The target is a group II intron maturase-specific domain-containing protein from Lysinibacillus, possibly a single domain of it.

Target sequence: MAGTFEEIAKRINQTTVGWINYYGIANMKAFIKETQGWLNHRLRQLILKRWKKPKTKYAKLRQYGIDHDDAMKIAYSRKGYWRLSRNEIIHRAITNEKLTKWGLKDITQLYELRYLRD

Starting nanobody, numbered sequentially along the chain: QVQLQESGGGLVQPGGSLRLSCAASGRVSSDNPMSWFRQAPGKEREFVATAFPYGGKTFYADSVQGRFTVSRDNAKNTVYLQMNSLKPEDTAVYYCAILILDEGFLLRMYWGQGTQVTVSS

Computed backbone of the complex, before any changes:
């Protein structure tokens, strides 16, 4: 993975700002919210995938405040990464607040500012 | 690389139907939203429909709501656009697009070459 997550978030934000213009119409609020949800889950999926080994996943989950039983459940799960990235335990480990603190911009807010300024 | 191949365009009478297909190949997965856009001569490209993956929501432009249905076959990385009750105003080049966040954390929108839909008597 190139650079820190802050650098990754900057690249994502640049692309996000660009494509919003293709969808700039009234009543697109639900679409953009769905897109944000997809993006956050995809990010969790990719982050989880980069931990690779079950032992590393367990250690990271414990570092992020997940208890032993839940960390073991996720770290040694045979489920696919997309399904795991939607799991409540992964959400508690990699919260939307953490993604924002790491620099990911809120697409819903960007859309609302663009279309509610008037 | 990602490649999108649209098909199913053509000439149809007002009130008719067409079904467009778009297959994604290359560095793709079933985890990506897929969309349809269109561009009529002299106009800006406009949004038509989007299908989110894994039972996610579908979205439509107001001008096609109730007439067009977007669907997807995740096993084939293919999105479809069923267009019913076609009007001359639907005449345009229809483009497929896919939004991908890759394993290098690069978020990009990829576009197909487009397929012509013409609705006229």
């Amino acid at each position: 993975m190139a650079g820190t997550f802050e650098e990754i978030a900057k690249r994502i934000n640049q692309t996000t700002v660009g494509w919003i213009n293709y969808y700039g119409i009234a009543n697109m609020k639900a679409f953009i919210k769905e897109t944000q949800g997809w993006l956050n889950h995809r990010l969790r999926q990719l982050i989880l995938k980069r931990w690779k080994k079950p032992k590393t996943k367990y250690a990271k989950l414990r570092q992020y405040g997940i208890d032993h039983d839940d960390a073991m459940k996720i770290a040694y799960s045979r489920k696919g990464y997309w399904r795991l990235s939607r799991n409540e335990i992964i959400h508690r480990a990699i919260t939307n607040e953490k993604l924002t603190k790491w620099g990911l911009k809120d697409i819903t807010q960007l859309y609302e500012l663009r279309y509610l300024r008037d | 690389q990602v490649q999108l191949q649209e098909s199913g365009g053509g000439l149809v009478q007002p009130g008719g139907s067409l079904r467009l297909s778009c297959a994604a190949s290359g560095r793709v997965s079933s985890d990506n939203p897929m969309s349809w856009f269109r561009q009529a001569p002299g106009k800006e490209r406009e949004f038509v429909a989007t299908a989110f993956p894994y039972g996610g929501k579908t979205f439509y432009a107001d001008s096609v709501q109730g007439r067009f249905t977007v669907s997807r076959d995740n096993a084939k990385n293919t999105v479809y656009l069923q267009m019913n009750s076609l009007k001359p105003e639907d005449t345009a080049v229809y483009y497929c697009a896919i939004l991908i966040l890759d394993e290098g954390f690069l978020l990009r929108m990829y576009w197909g070459q487009g397929t012509q839909v013409t609705v006229s008597s």

All structures here are computer models, and all effects on binding are predicted from them rather than measured.

The first variant, Y54V/L99Y, leaves predicted binding about unchanged. In the binder's CDR2, Y54 rests against the target's W82, a contact the shorter valine gives up. In CDR3, Y99 keeps the leucine's contact with target W38, reaches W19 and hydrogen-bonds to Y23. Meanwhile, the binder's D31 and S35 lose polar contacts, so gains and losses may cancel. The starting sequence remains the working design.

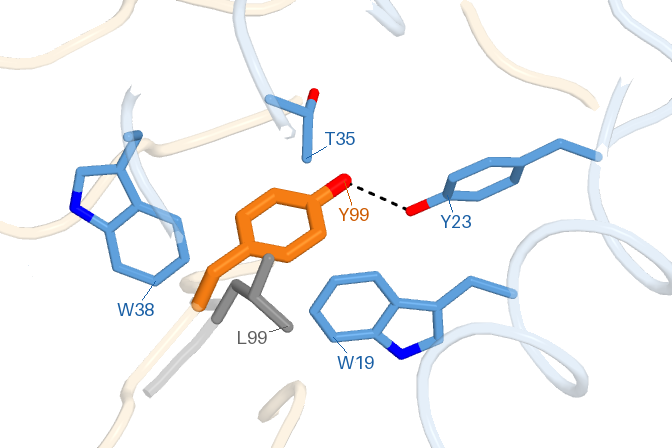
L99Y, with the old side chain in gray, the new one in orange and target residues W19, Y23, T35 and W38 in blue. Each close-up shows one of several predicted models, with close polar atoms joined by dashes; some don't hold up in repeat predictions, and the text doesn't count them.

F52K, in CDR2, is predicted to strengthen binding. The phenylalanine lies against the target's F31, E34, T35 and W38, whereas the lysine trades this packing for a salt bridge with E34. The binder's framework residues F37 and F47 now contact target F31. A positive charge plausibly suits the acidic E34 better than a ring does, especially with other residues covering the hydrophobic surface nearby. K52 enters the working design.

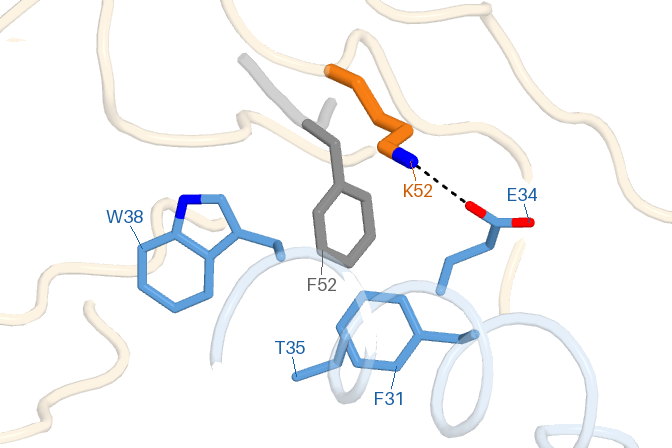
F52K beside target residues F31, E34, T35 and W38.

The CDR3 pair D102N/L106F is predicted to be neutral. Asparagine, like the aspartate it replaces, only grazes the target's R42 and L46. F106 settles against target R11, where leucine has no lasting contact, but this apparently adds little. Neither swap is kept.

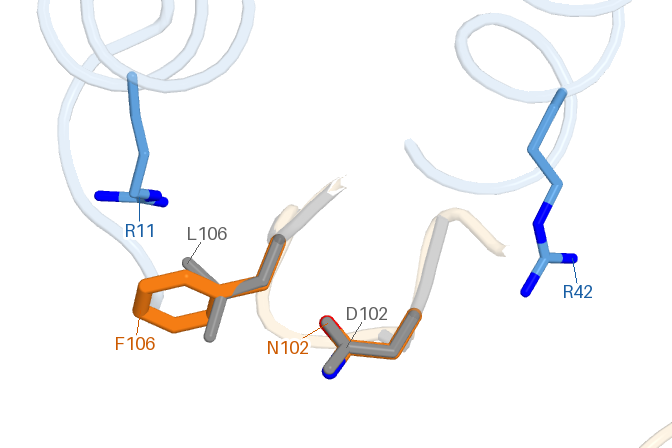
D102N and L106F near target residues R11 and R42.

With V28I/L106Q, predicted affinity holds level. Position 28, in CDR1, makes no consistent contact as either valine or isoleucine, and Q106 merely brushes the target's R11. Side chains so loosely engaged have little opportunity to matter, and the working design stays as it is.

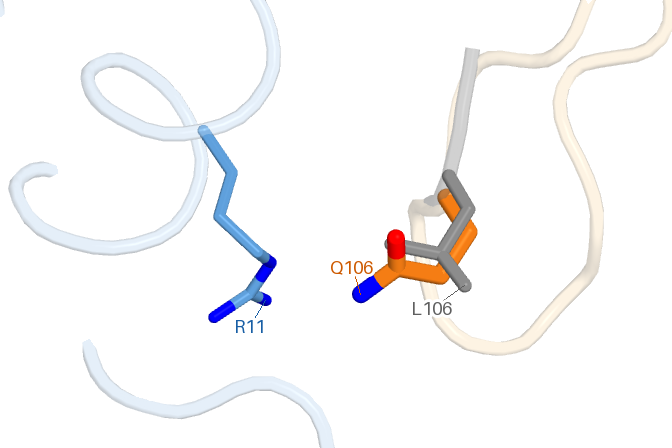
L106Q near target residue R11.

For D102S/L106F, the calculation shows no clear preference. Serine retains just a glancing contact with target L46, and F106 again lies on R11. Two variants have now removed the charge at binder position 102 without evident cost, suggesting that it contributes little despite the nearby target R42. Both swaps are set aside.

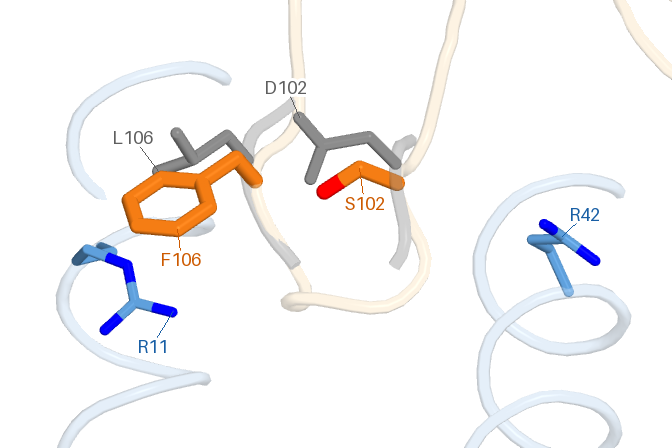
D102S and L106F with target residues R11 and R42.

P53Y/R108K leaves predicted binding essentially where it was. In CDR2, tyrosine preserves the proline's packing on target W38, adds W82 and hydrogen-bonds to E34. However, the binder's K52 loses its salt bridge to that same glutamate, so one polar interaction may simply replace another. In CDR3, K108 skims target W19, while the arginine has no stable partner. The pair is not carried forward.

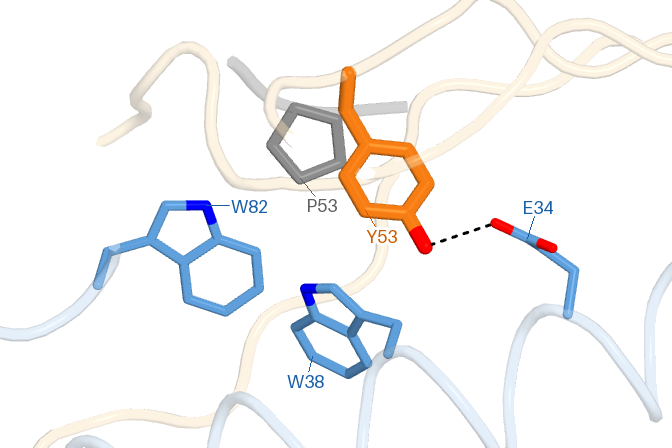
P53Y among target residues E34, W38 and W82.

Predicted affinity falls with L101W/E103D, both in CDR3. L101 nestles among the target's I12, W38, R42, L43 and L46. Tryptophan reaches I8 but loses L46, and the binder's F105 comes away from I8, L43 and R50, as though crowded out. Shortening E103 to aspartate also breaks its salt bridge with target K49. Either swap could be responsible, and both are dropped.

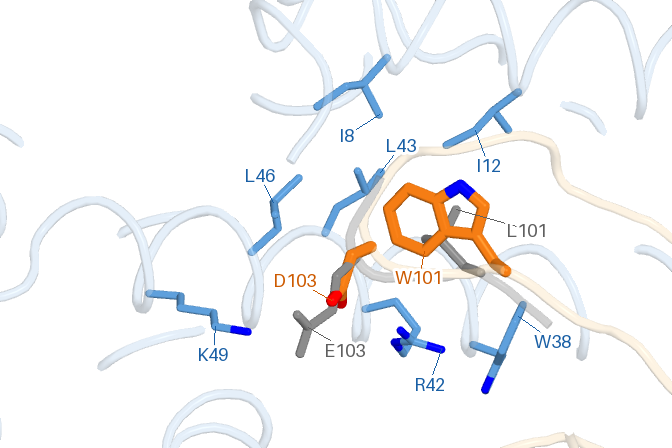
L101W and E103D with target residues I8, I12, W38, R42, L43, L46 and K49.

T50M/F105W is favored by the calculation. In CDR2, threonine hardly reaches the target's F31, while the longer methionine packs against it. In CDR3, tryptophan keeps the phenylalanine's contacts with target A2, I8, L43 and L46, loses R50 and adds F5 and I47. Both swaps seem to cover hydrophobic surface more fully, though their shares of the gain cannot be separated. Both join the working design.

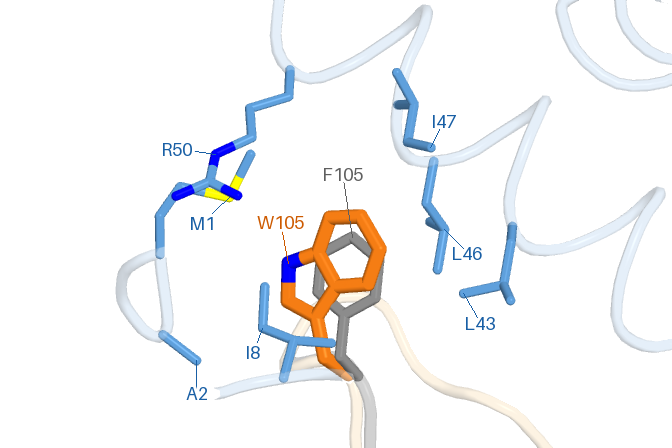
F105W against target residues M1, A2, I8, L43, L46, I47 and R50.

Predicted binding is unchanged by F59L, in CDR2. Leucine maintains the packing against target E34 and adds a contact with A30. An aromatic ring thus appears unnecessary here, but the working design keeps F59.

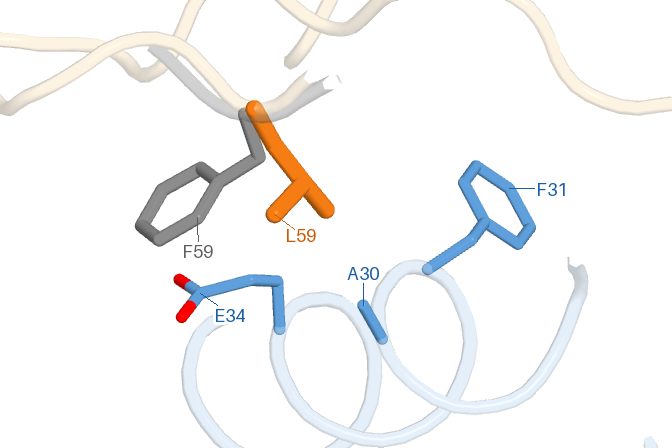
F59L beside target residues A30, F31 and E34.

L106D is predicted to be neutral. The aspartate forms a salt bridge with target R11, which the leucine does not steadily contact. An exposed ion pair often gains little over leaving both charges in water, which may be the case here. Aromatic, polar and acidic residues have all appeared at this position without a clear effect, and L106 stays.

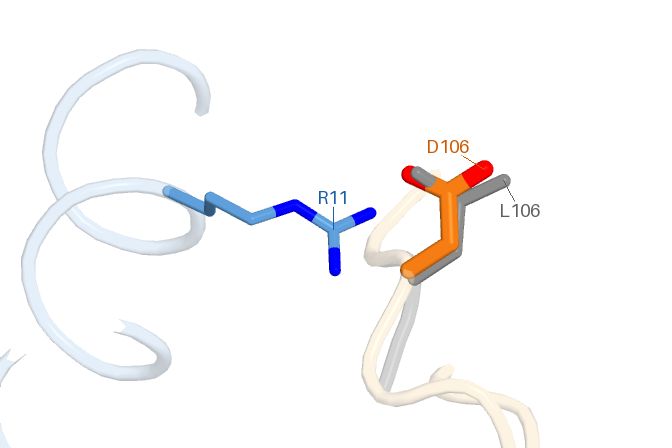
L106D facing target residue R11.

L101W, this time alone, is predicted to weaken binding greatly. Tryptophan picks up the target's I12 but loses L46 and the backbone hydrogen bond to R42. Its neighbors suffer too: binder E103 loses its salt bridge with target K49, and binder W105 separates from F5 and L43. The large ring probably disturbs the seating of this whole stretch of CDR3, so leucine is retained.

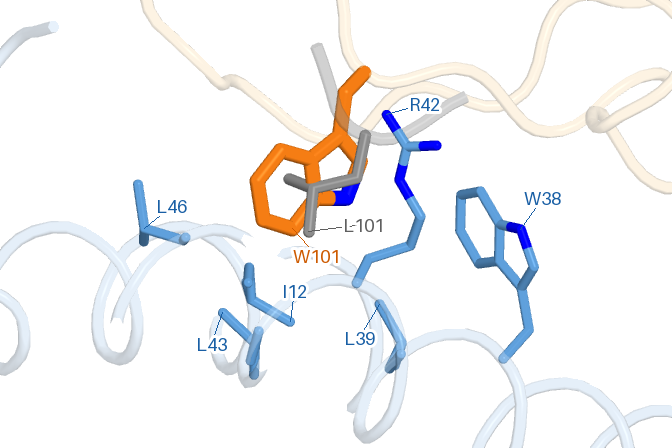
L101W among target residues I12, W38, L39, R42, L43 and L46.

With L99T/L101Y, predicted binding is sharply reduced. L99 spans the target's W19, F31, T35 and W38, of which the small threonine keeps only W38. Y101 contacts target I12 and R42 but gives up W38, L43, L46 and the backbone hydrogen bond. Binder residues E103 and W105 lose the same contacts as with L101W. That echo suggests an aromatic ring fits poorly at 101, although thinner packing at 99 may contribute. Neither swap is adopted.

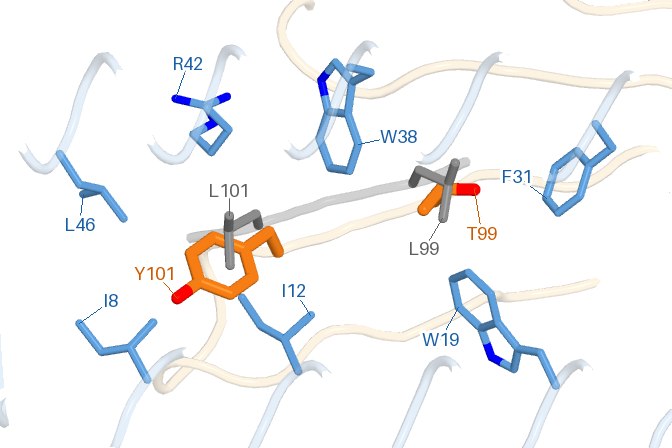
L101Y and L99T with target residues I8, I12, W19, F31, W38, R42 and L46.

Predicted affinity rises with F59L/L99W. L59 again touches the target's A30 and E34. W99 keeps target W19, T35 and W38 and exchanges F31 for T15, while binder L107 gains packing on I12 and a backbone hydrogen bond to T15. Because F59L alone was predicted to be neutral in the same working design, W99 probably supplies the gain. Its broad ring may fill the space between the two target tryptophans better than leucine does. Both swaps are carried forward.

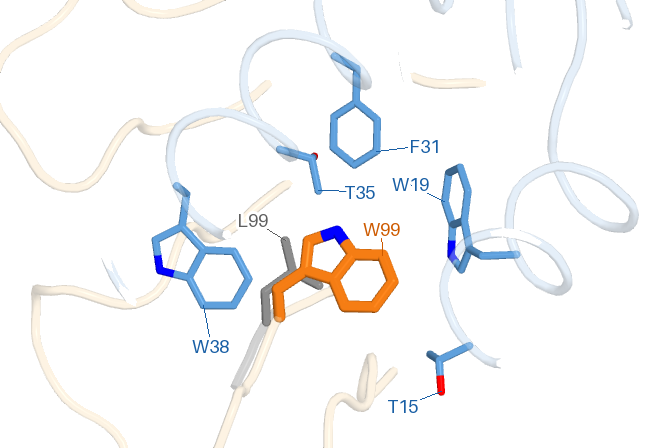
L99W among target residues T15, W19, F31, T35 and W38.

The CDR3 pair W105Y/M109V is disfavored by the calculation. Tyrosine holds on to the target's I8, L43 and L46, but trades A2, F5 and I47 for M1 and R50. Valine still contacts target W19, as methionine does. The contacts point toward position 105, where a smaller, more polar ring may cover the hydrophobic patch less well, but the variant does not isolate it. The working design is unaltered.

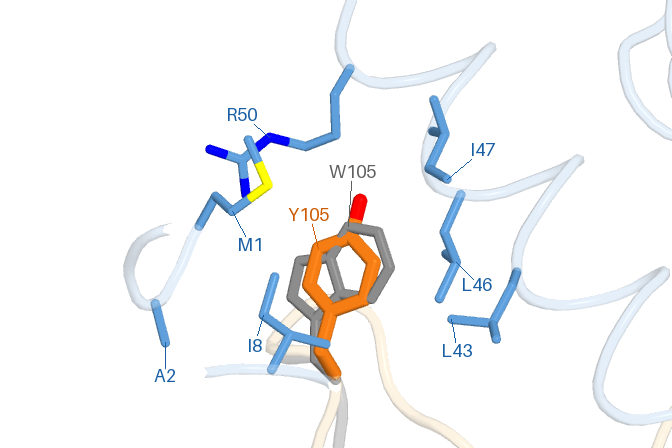
W105Y against target residues M1, A2, I8, L43, L46, I47 and R50.

E103K/M109G is predicted to be strongly deleterious. Lysine loses the glutamate's packing and salt bridge with target K49, and is presumably repelled by this basic region. Glycine, having no side chain, abandons target W19 and may also loosen the loop. Binder L101 loses L43, L46 and its backbone hydrogen bond to R42 as well. The damage could come from either swap, and neither is kept.

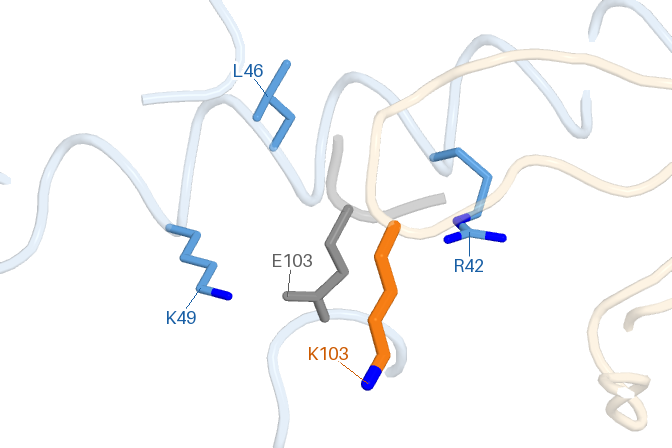
E103K near target residues R42, L46 and K49.

K52F/W105F, which restores two starting residues, is predicted to weaken binding substantially. F52 packs on the target's E34 and W38 but cannot form the salt bridge. F105 reaches target R50 while losing A2 and F5. The result agrees with the earlier predicted gains from K52 and from the pair containing W105, and the working design retains both.

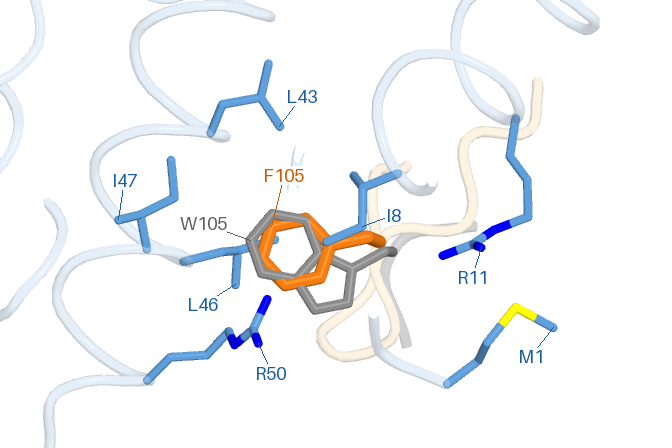
W105F with target residues M1, I8, R11, L43, L46, I47 and R50.

The best design overall carries T50M/F52K/F59L/L99W/F105W. Its interface is modelled with confidence, and it is predicted to bind far better than the starting nanobody.

Final sequence: QVQLQESGGGLVQPGGSLRLSCAASGRVSSDNPMSWFRQAPGKEREFVAMAKPYGGKTLYADSVQGRFTVSRDNAKNTVYLQMNSLKPEDTAVYYCAIWILDEGWLLRMYWGQGTQVTVSS

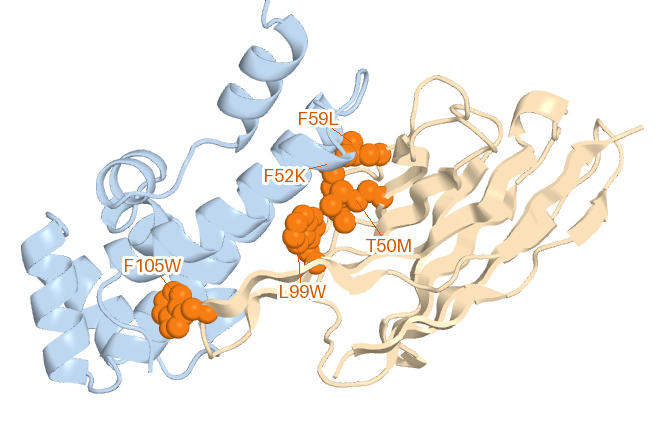
The final complex, with the target in pale blue, the binder in pale orange and the side chains that differ from the start as orange spheres.

Against this target, the predictions favor a CDR3 that covers hydrophobic helical surface with side chains of well-matched size. Tryptophan is preferred at binder position 99, between target W19 and W38, and appears best at 105, against F5, I8, L43, L46 and I47. Position 101 suits leucine, which packs on target L43 and L46 while its backbone hydrogen-bonds to R42. The binder's L107 and M109 extend the nonpolar contact to target I12, T15 and W19. Around target F31, the favored design uses M50 along with framework residues F37 and F47.

Two complementary charges flank this packing: lysine at binder position 52 for target E34, and glutamate at 103 for target K49. Binder positions 28, 59, 102 and 106 appear tolerant of the swaps tried, with little to gain. The calculations argue most clearly against an aromatic ring at 101 and against giving up K52. They also caution against shortening or reversing the charge of E103 and against smaller side chains at 99, 105 and 109, though that evidence comes from paired swaps.